User: The target is a DUF2190 family protein from Bacillota.

Target sequence: MKVSYEGVAEQVATFQVDTTDTTMLTPGAAVALSGNGTVKACPASATPAGVVRSVENGMAAVQVAGYMRFPCAEAMTVGYAQLALDSSKKLAAGSTGRGGLVTDVDGDTDTCGVIFC

Starting nanobody, numbered sequentially: DVQLQESGGGLVQAGGSLRLSCAASGSISSFYSVGWWRQAPGKEREFVARIIEGTTENLADSVKGRFTISIDSAENTLALQMNRLKPEDTAVYYCFAESKSYYWGQGTQVTVSS

Expert: Every structure and binding effect here is computed, a presumably reasonable guess from a prediction model rather than a measurement.

User: What happens in the first trial, arginine 50 to leucine in the binder's CDR2?

Expert: Computed binding goes down sharply. Arg50 hydrogen-bonds to the backbone of target Thr19 and Asp21, whereas the leucine variant has no reliable docked position. Leucine's side chain cannot donate hydrogen bonds, so it probably leaves this target loop without an anchor.

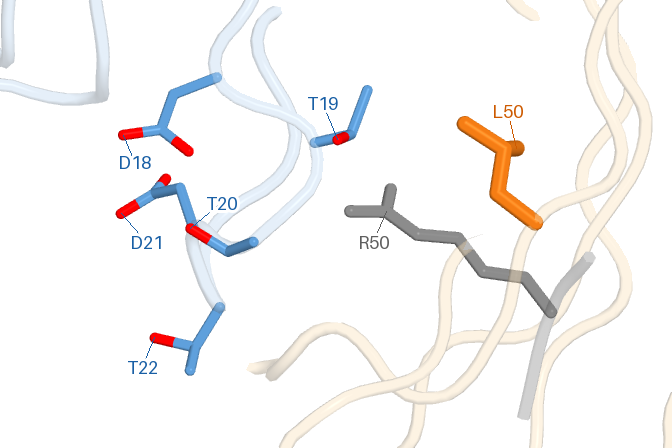
Arginine 50 to leucine beside target residues Asp18 to Thr22, with the old side chain gray, the new one orange and the target's residues blue. The close-ups each come from a single predicted structure, whose polar contacts are dashed; the text follows the consensus of the predictions, so the two can differ.

User: What about lysine 100 to asparagine, in CDR3?

Expert: It is predicted to impair binding. Both side chains rest against target Glu56, so the contact survives. Lysine's positive charge may suit that acidic neighbor better than a short, neutral amide does.

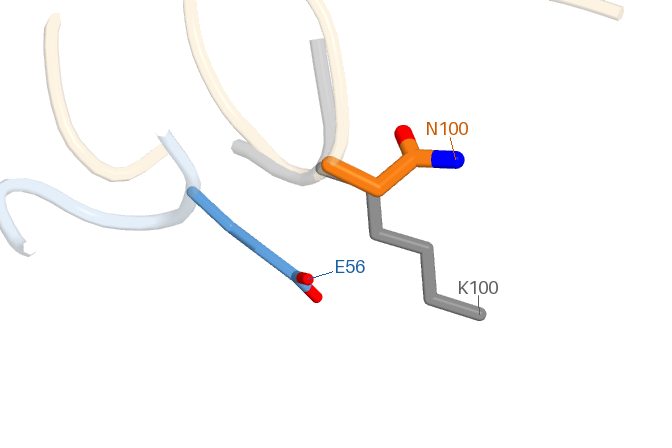
Lysine 100 to asparagine beside target Glu56.

User: And arginine 50 to lysine, together with serine 99 to isoleucine in CDR3?

Expert: The calculation strongly disfavors the pair and cannot place the binder with confidence. Lysine keeps the charge but lacks arginine's broad hydrogen-bonding group. Ser99 bonds backbone to backbone with target Asn57, which a branched isoleucine might disturb. Either could be responsible.

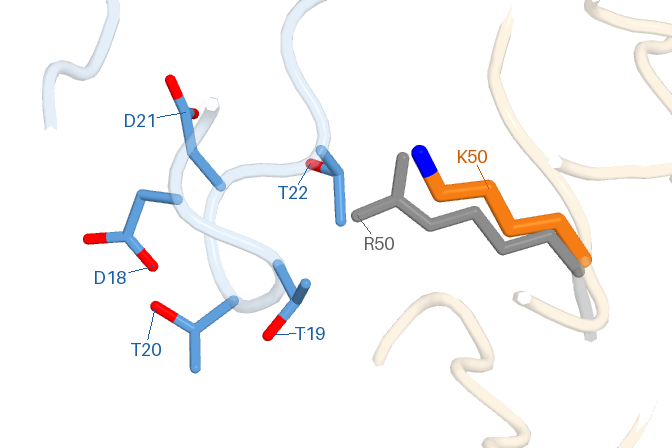
Arginine 50 to lysine, overlaid on the baseline pose near target residues Asp18 to Thr22.

User: How does lysine 100 to histidine fare with tyrosine 102 to aspartate, both in CDR3?

Expert: They are predicted to be highly deleterious, and no dependable complex emerges. Baseline Tyr102 lies against target Met24, Leu25, Thr26 and Val55 and hydrogen-bonds to the Leu25 backbone. A small, charged aspartate seems ill suited to that largely nonpolar patch, though losing lysine beside target Glu56 may also matter.

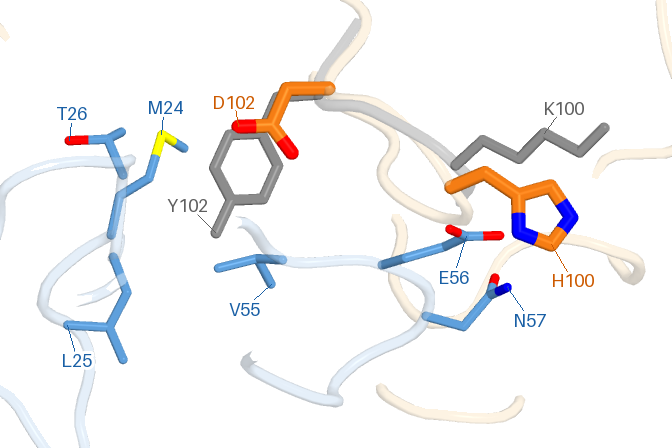
Tyrosine 102 to aspartate and lysine 100 to histidine, overlaid on the baseline pose near target Met24 to Thr26 and Val55 to Asn57.

User: What does threonine 56 to isoleucine do in CDR2?

Expert: Computed binding goes up, and this variant becomes the baseline. The binder's Thr56 has no lasting contact with the target, but Ile56 packs against target Thr19, and Arg50 gains contact with target Thr22. The larger nonpolar side chain plausibly meets Thr19's methyl group and helps seat that loop.

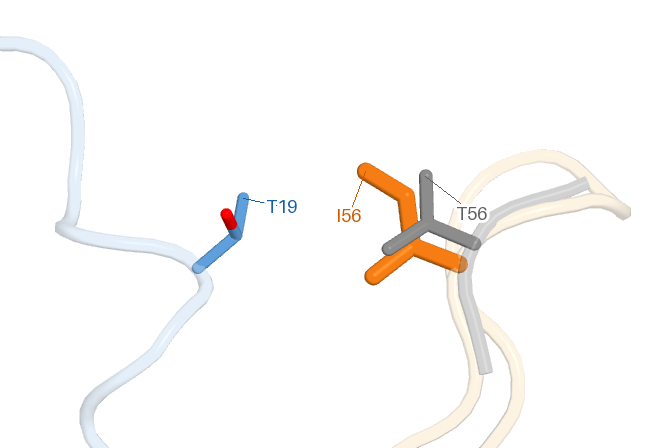
Threonine 56 to isoleucine beside target Thr19.

User: What about tyrosine 32 to histidine, in CDR1?

Expert: The calculation heavily disfavors it. Tyr32 rests on target Asn57 and Gly58, while the histidine variant finds no convincing placement. Glycine leaves the backbone exposed to a flat ring, and histidine's smaller, more polar ring may cover it poorly.

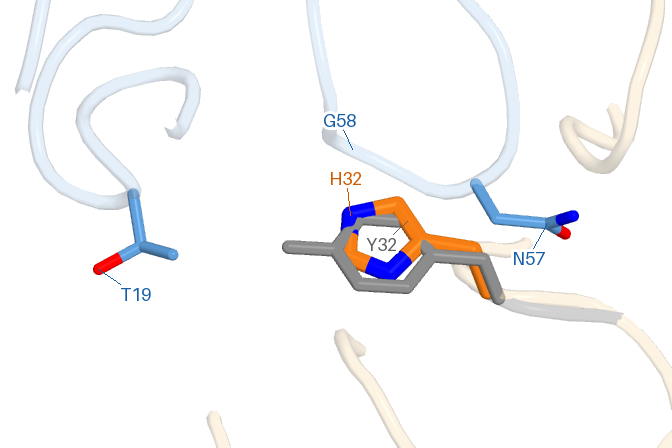
Tyrosine 32 to histidine, overlaid on the baseline pose near target Thr19, Asn57 and Gly58.

User: And tyrosine 32 to tryptophan?

Expert: Computed binding falls steeply. Trp32 still touches target Asn57 and Gly58 and also reaches Thr19. However, Arg50 loses its contact with target Thr22, Ile56 leaves target Thr19, and the binder's Glu98 loses its hydrogen bond to the backbone of target Gly58. The bulkier ring apparently unsettles its surroundings, suggesting that this site needs a particular size as well as a ring.

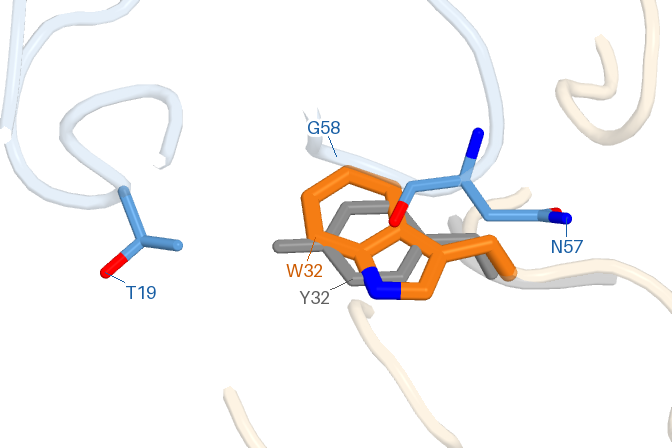
Tyrosine 32 to tryptophan beside target Thr19, Asn57 and Gly58.

User: What comes of tyrosine 32 to lysine with asparagine 58 to leucine in CDR2?

Expert: Together they are predicted to impair binding severely, leaving the binder's position uncertain. Flexible lysine has no flat face for target Asn57 and Gly58, and leucine replaces a polar residue lying against target Thr22. The earlier trials make position 32 a suspect, but the leucine's effect is unresolved.

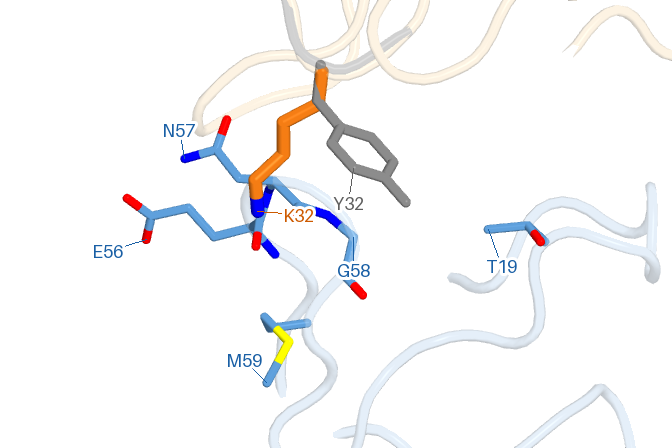
Tyrosine 32 to lysine, overlaid on the baseline pose near target Thr19 and Glu56 to Met59.

User: How about tyrosine 32 to glutamate with arginine 50 to glutamine?

Expert: Computed binding drops a long way, with no trustworthy pose. Glutamate removes the ring from target Asn57 and Gly58. Glutamine can hydrogen-bond, but may be too short to reach the backbone of target Thr19 and Asp21. Their shares of the loss cannot be separated.

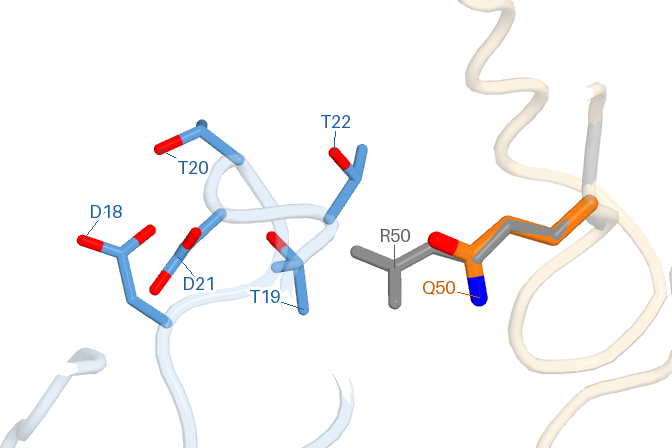
Arginine 50 to glutamine, overlaid on the baseline pose near target residues Asp18 to Thr22.

User: What about isoleucine 52 to methionine in CDR2, plus tyrosine 102 to asparagine?

Expert: This combination is strongly disfavored, and the calculation settles on no clear arrangement. Ile52 sits against target Thr19, where methionine would be more flexible. Asparagine probably cannot replace tyrosine's coverage of target Met24, Leu25 and Thr26, though neither substitution is tested alone.

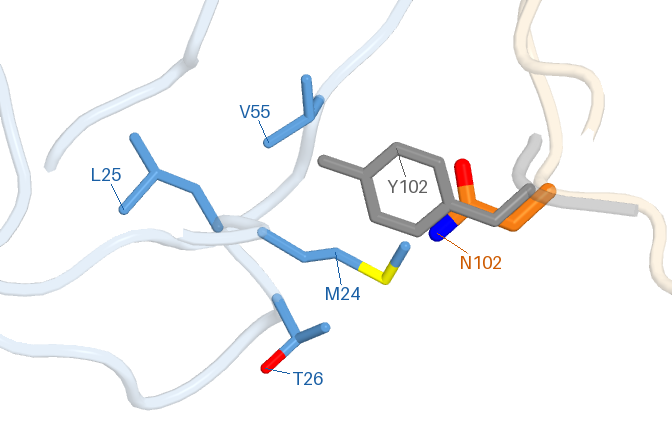
Tyrosine 102 to asparagine, overlaid on the baseline pose near target Met24, Leu25, Thr26 and Val55.

User: And isoleucine 56 to glutamate with serine 99 to glycine?

Expert: Computed binding goes down. The binder's new Glu56 hydrogen-bonds to target Thr19 in place of isoleucine's packing, and Arg50 loses contact with target Thr22. Gly99 keeps the backbone bond to target Asn57. That suggests the cost lies at position 56, where an exposed hydrogen bond may be worth less than nonpolar contact.

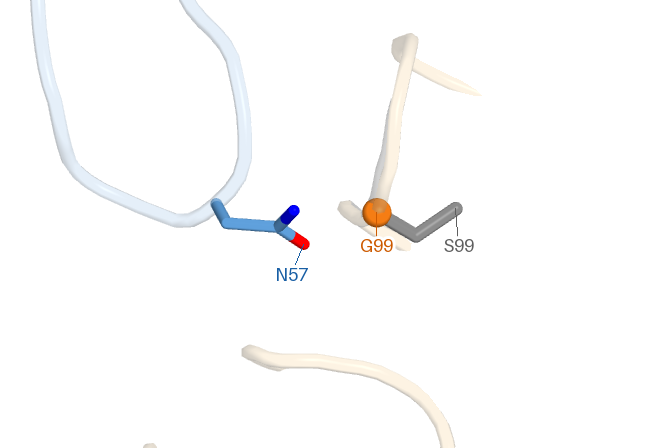
Serine 99 to glycine beside target Asn57.

User: What happens with serine 33 to alanine in CDR1, alongside serine 99 to glycine?

Expert: The pair is predicted to be beneficial, and both substitutions join Ile56 in the baseline. Neither serine nor alanine at 33 makes steady contact with the target, and Gly99 retains serine's backbone bond to target Asn57. The contacts do not explain the gain, and neither substitution can be credited alone.

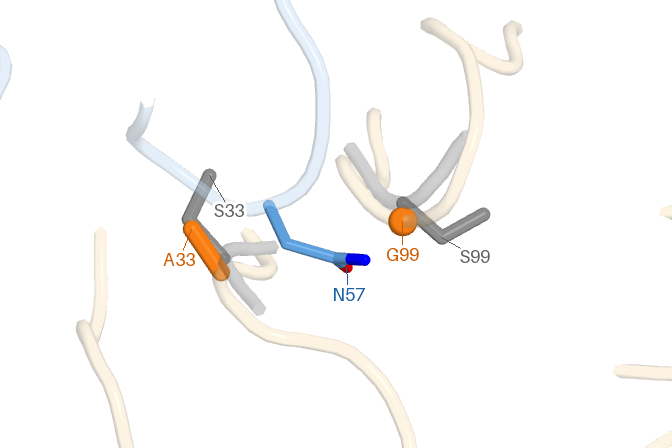
Serine 99 to glycine and serine 33 to alanine, shown with target Asn57.

User: What does tyrosine 102 to tryptophan do?

Expert: It is predicted to be deleterious. In this baseline, Tyr102 touches target Met24, Leu25 and Val55. Tryptophan keeps those contacts and adds target Thr26, but loses the hydrogen bond to the Leu25 backbone. Wider coverage apparently does not make up for tyrosine's hydroxyl.

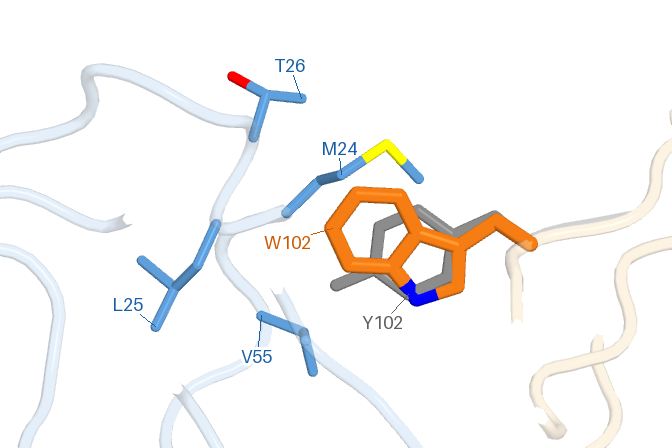
Tyrosine 102 to tryptophan beside target Met24, Leu25, Thr26 and Val55.

User: How about tyrosine 32 to serine with glutamate 98 to serine in CDR3?

Expert: The calculation disfavors them by a wide margin and yields no reliable complex. Both original residues engage target Gly58, Tyr32 by packing and Glu98 by hydrogen-bonding to its backbone. Serine is probably too short for either role.

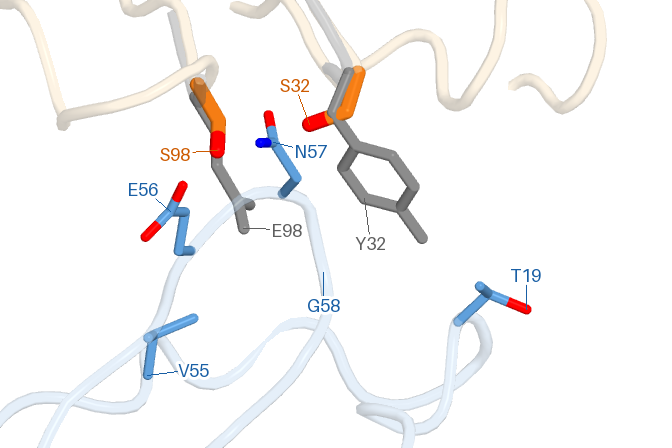
Tyrosine 32 to serine and glutamate 98 to serine, overlaid on the baseline pose near target Thr19 and Val55 to Gly58.

User: And tyrosine 102 to isoleucine?

Expert: Computed binding goes down steeply, and the docking becomes uncertain. Isoleucine offers neither a broad ring for target Met24, Leu25 and Val55 nor a hydroxyl for the Leu25 backbone. Being nonpolar seems insufficient here.

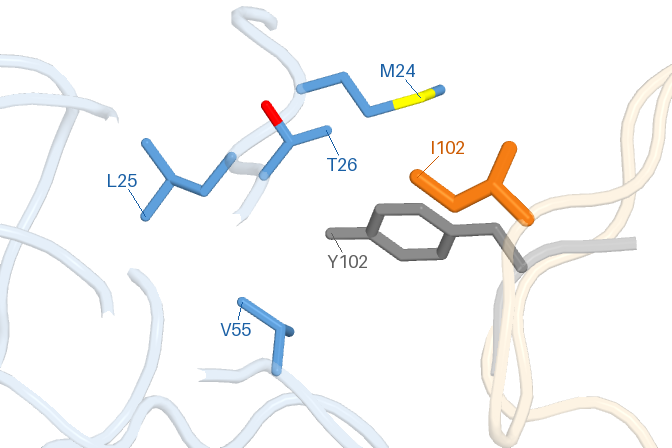
Tyrosine 102 to isoleucine beside target Met24, Leu25, Thr26 and Val55.

User: What about glutamate 98 to valine with tyrosine 102 to phenylalanine?

Expert: They are predicted to impair binding greatly, with no credible placement. Phenylalanine keeps the ring, but the pair removes the groups that hydrogen-bond to the backbone of target Gly58 and Leu25. The trial cannot show which loss matters more.

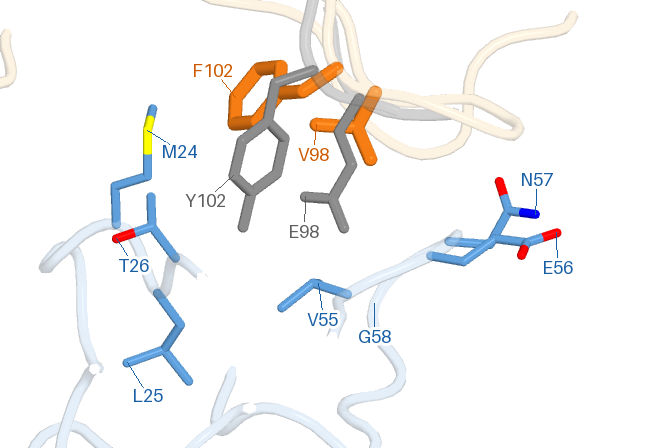
Tyrosine 102 to phenylalanine and glutamate 98 to valine, overlaid on the baseline pose near target Met24 to Thr26 and Val55 to Gly58.

User: Which design comes out best overall?

Expert: It is the baseline carrying threonine 56 to isoleucine, serine 33 to alanine and serine 99 to glycine. Its predicted binding is far better than the starting design's, and its interface is modelled with confidence.

Final sequence: DVQLQESGGGLVQAGGSLRLSCAASGSISSFYAVGWWRQAPGKEREFVARIIEGTIENLADSVKGRFTISIDSAENTLALQMNRLKPEDTAVYYCFAEGKSYYWGQGTQVTVSS

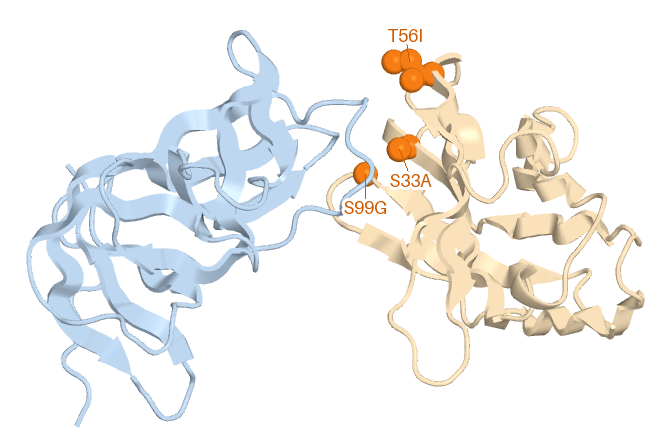
The final complex, with the target pale blue, the binder pale orange and the side chains that differ from the start as orange spheres.

User: What does this target want from a binder?

Expert: The predictions favor hydrogen bonds to its loop backbones, surrounded by well-fitted packing. On the binder, that means a long donor, arginine, at 50 for target Thr19 and Asp21, and tyrosine at 102 to cover target Met24, Leu25 and Val55 while bonding to Leu25. Target Asn57 and Gly58 suit a tyrosine-sized ring at 32, supported by the binder's Glu98 and the backbone of residue 99.

Nonpolar isoleucine is favored at 56 beside target Thr19, and positively charged lysine at 100 beside target Glu56. Ala33 and Gly99 are favored as a pair. The binder's Trp37, Phe96 and Trp104 also rest on target Met24, and Phe47 on target Thr22, though no trial tests them.

The predictions argue against replacing Arg50, putting smaller or larger side chains in place of Tyr32 or Tyr102, and giving up hydrogen bonds to the target's backbone for extra packing.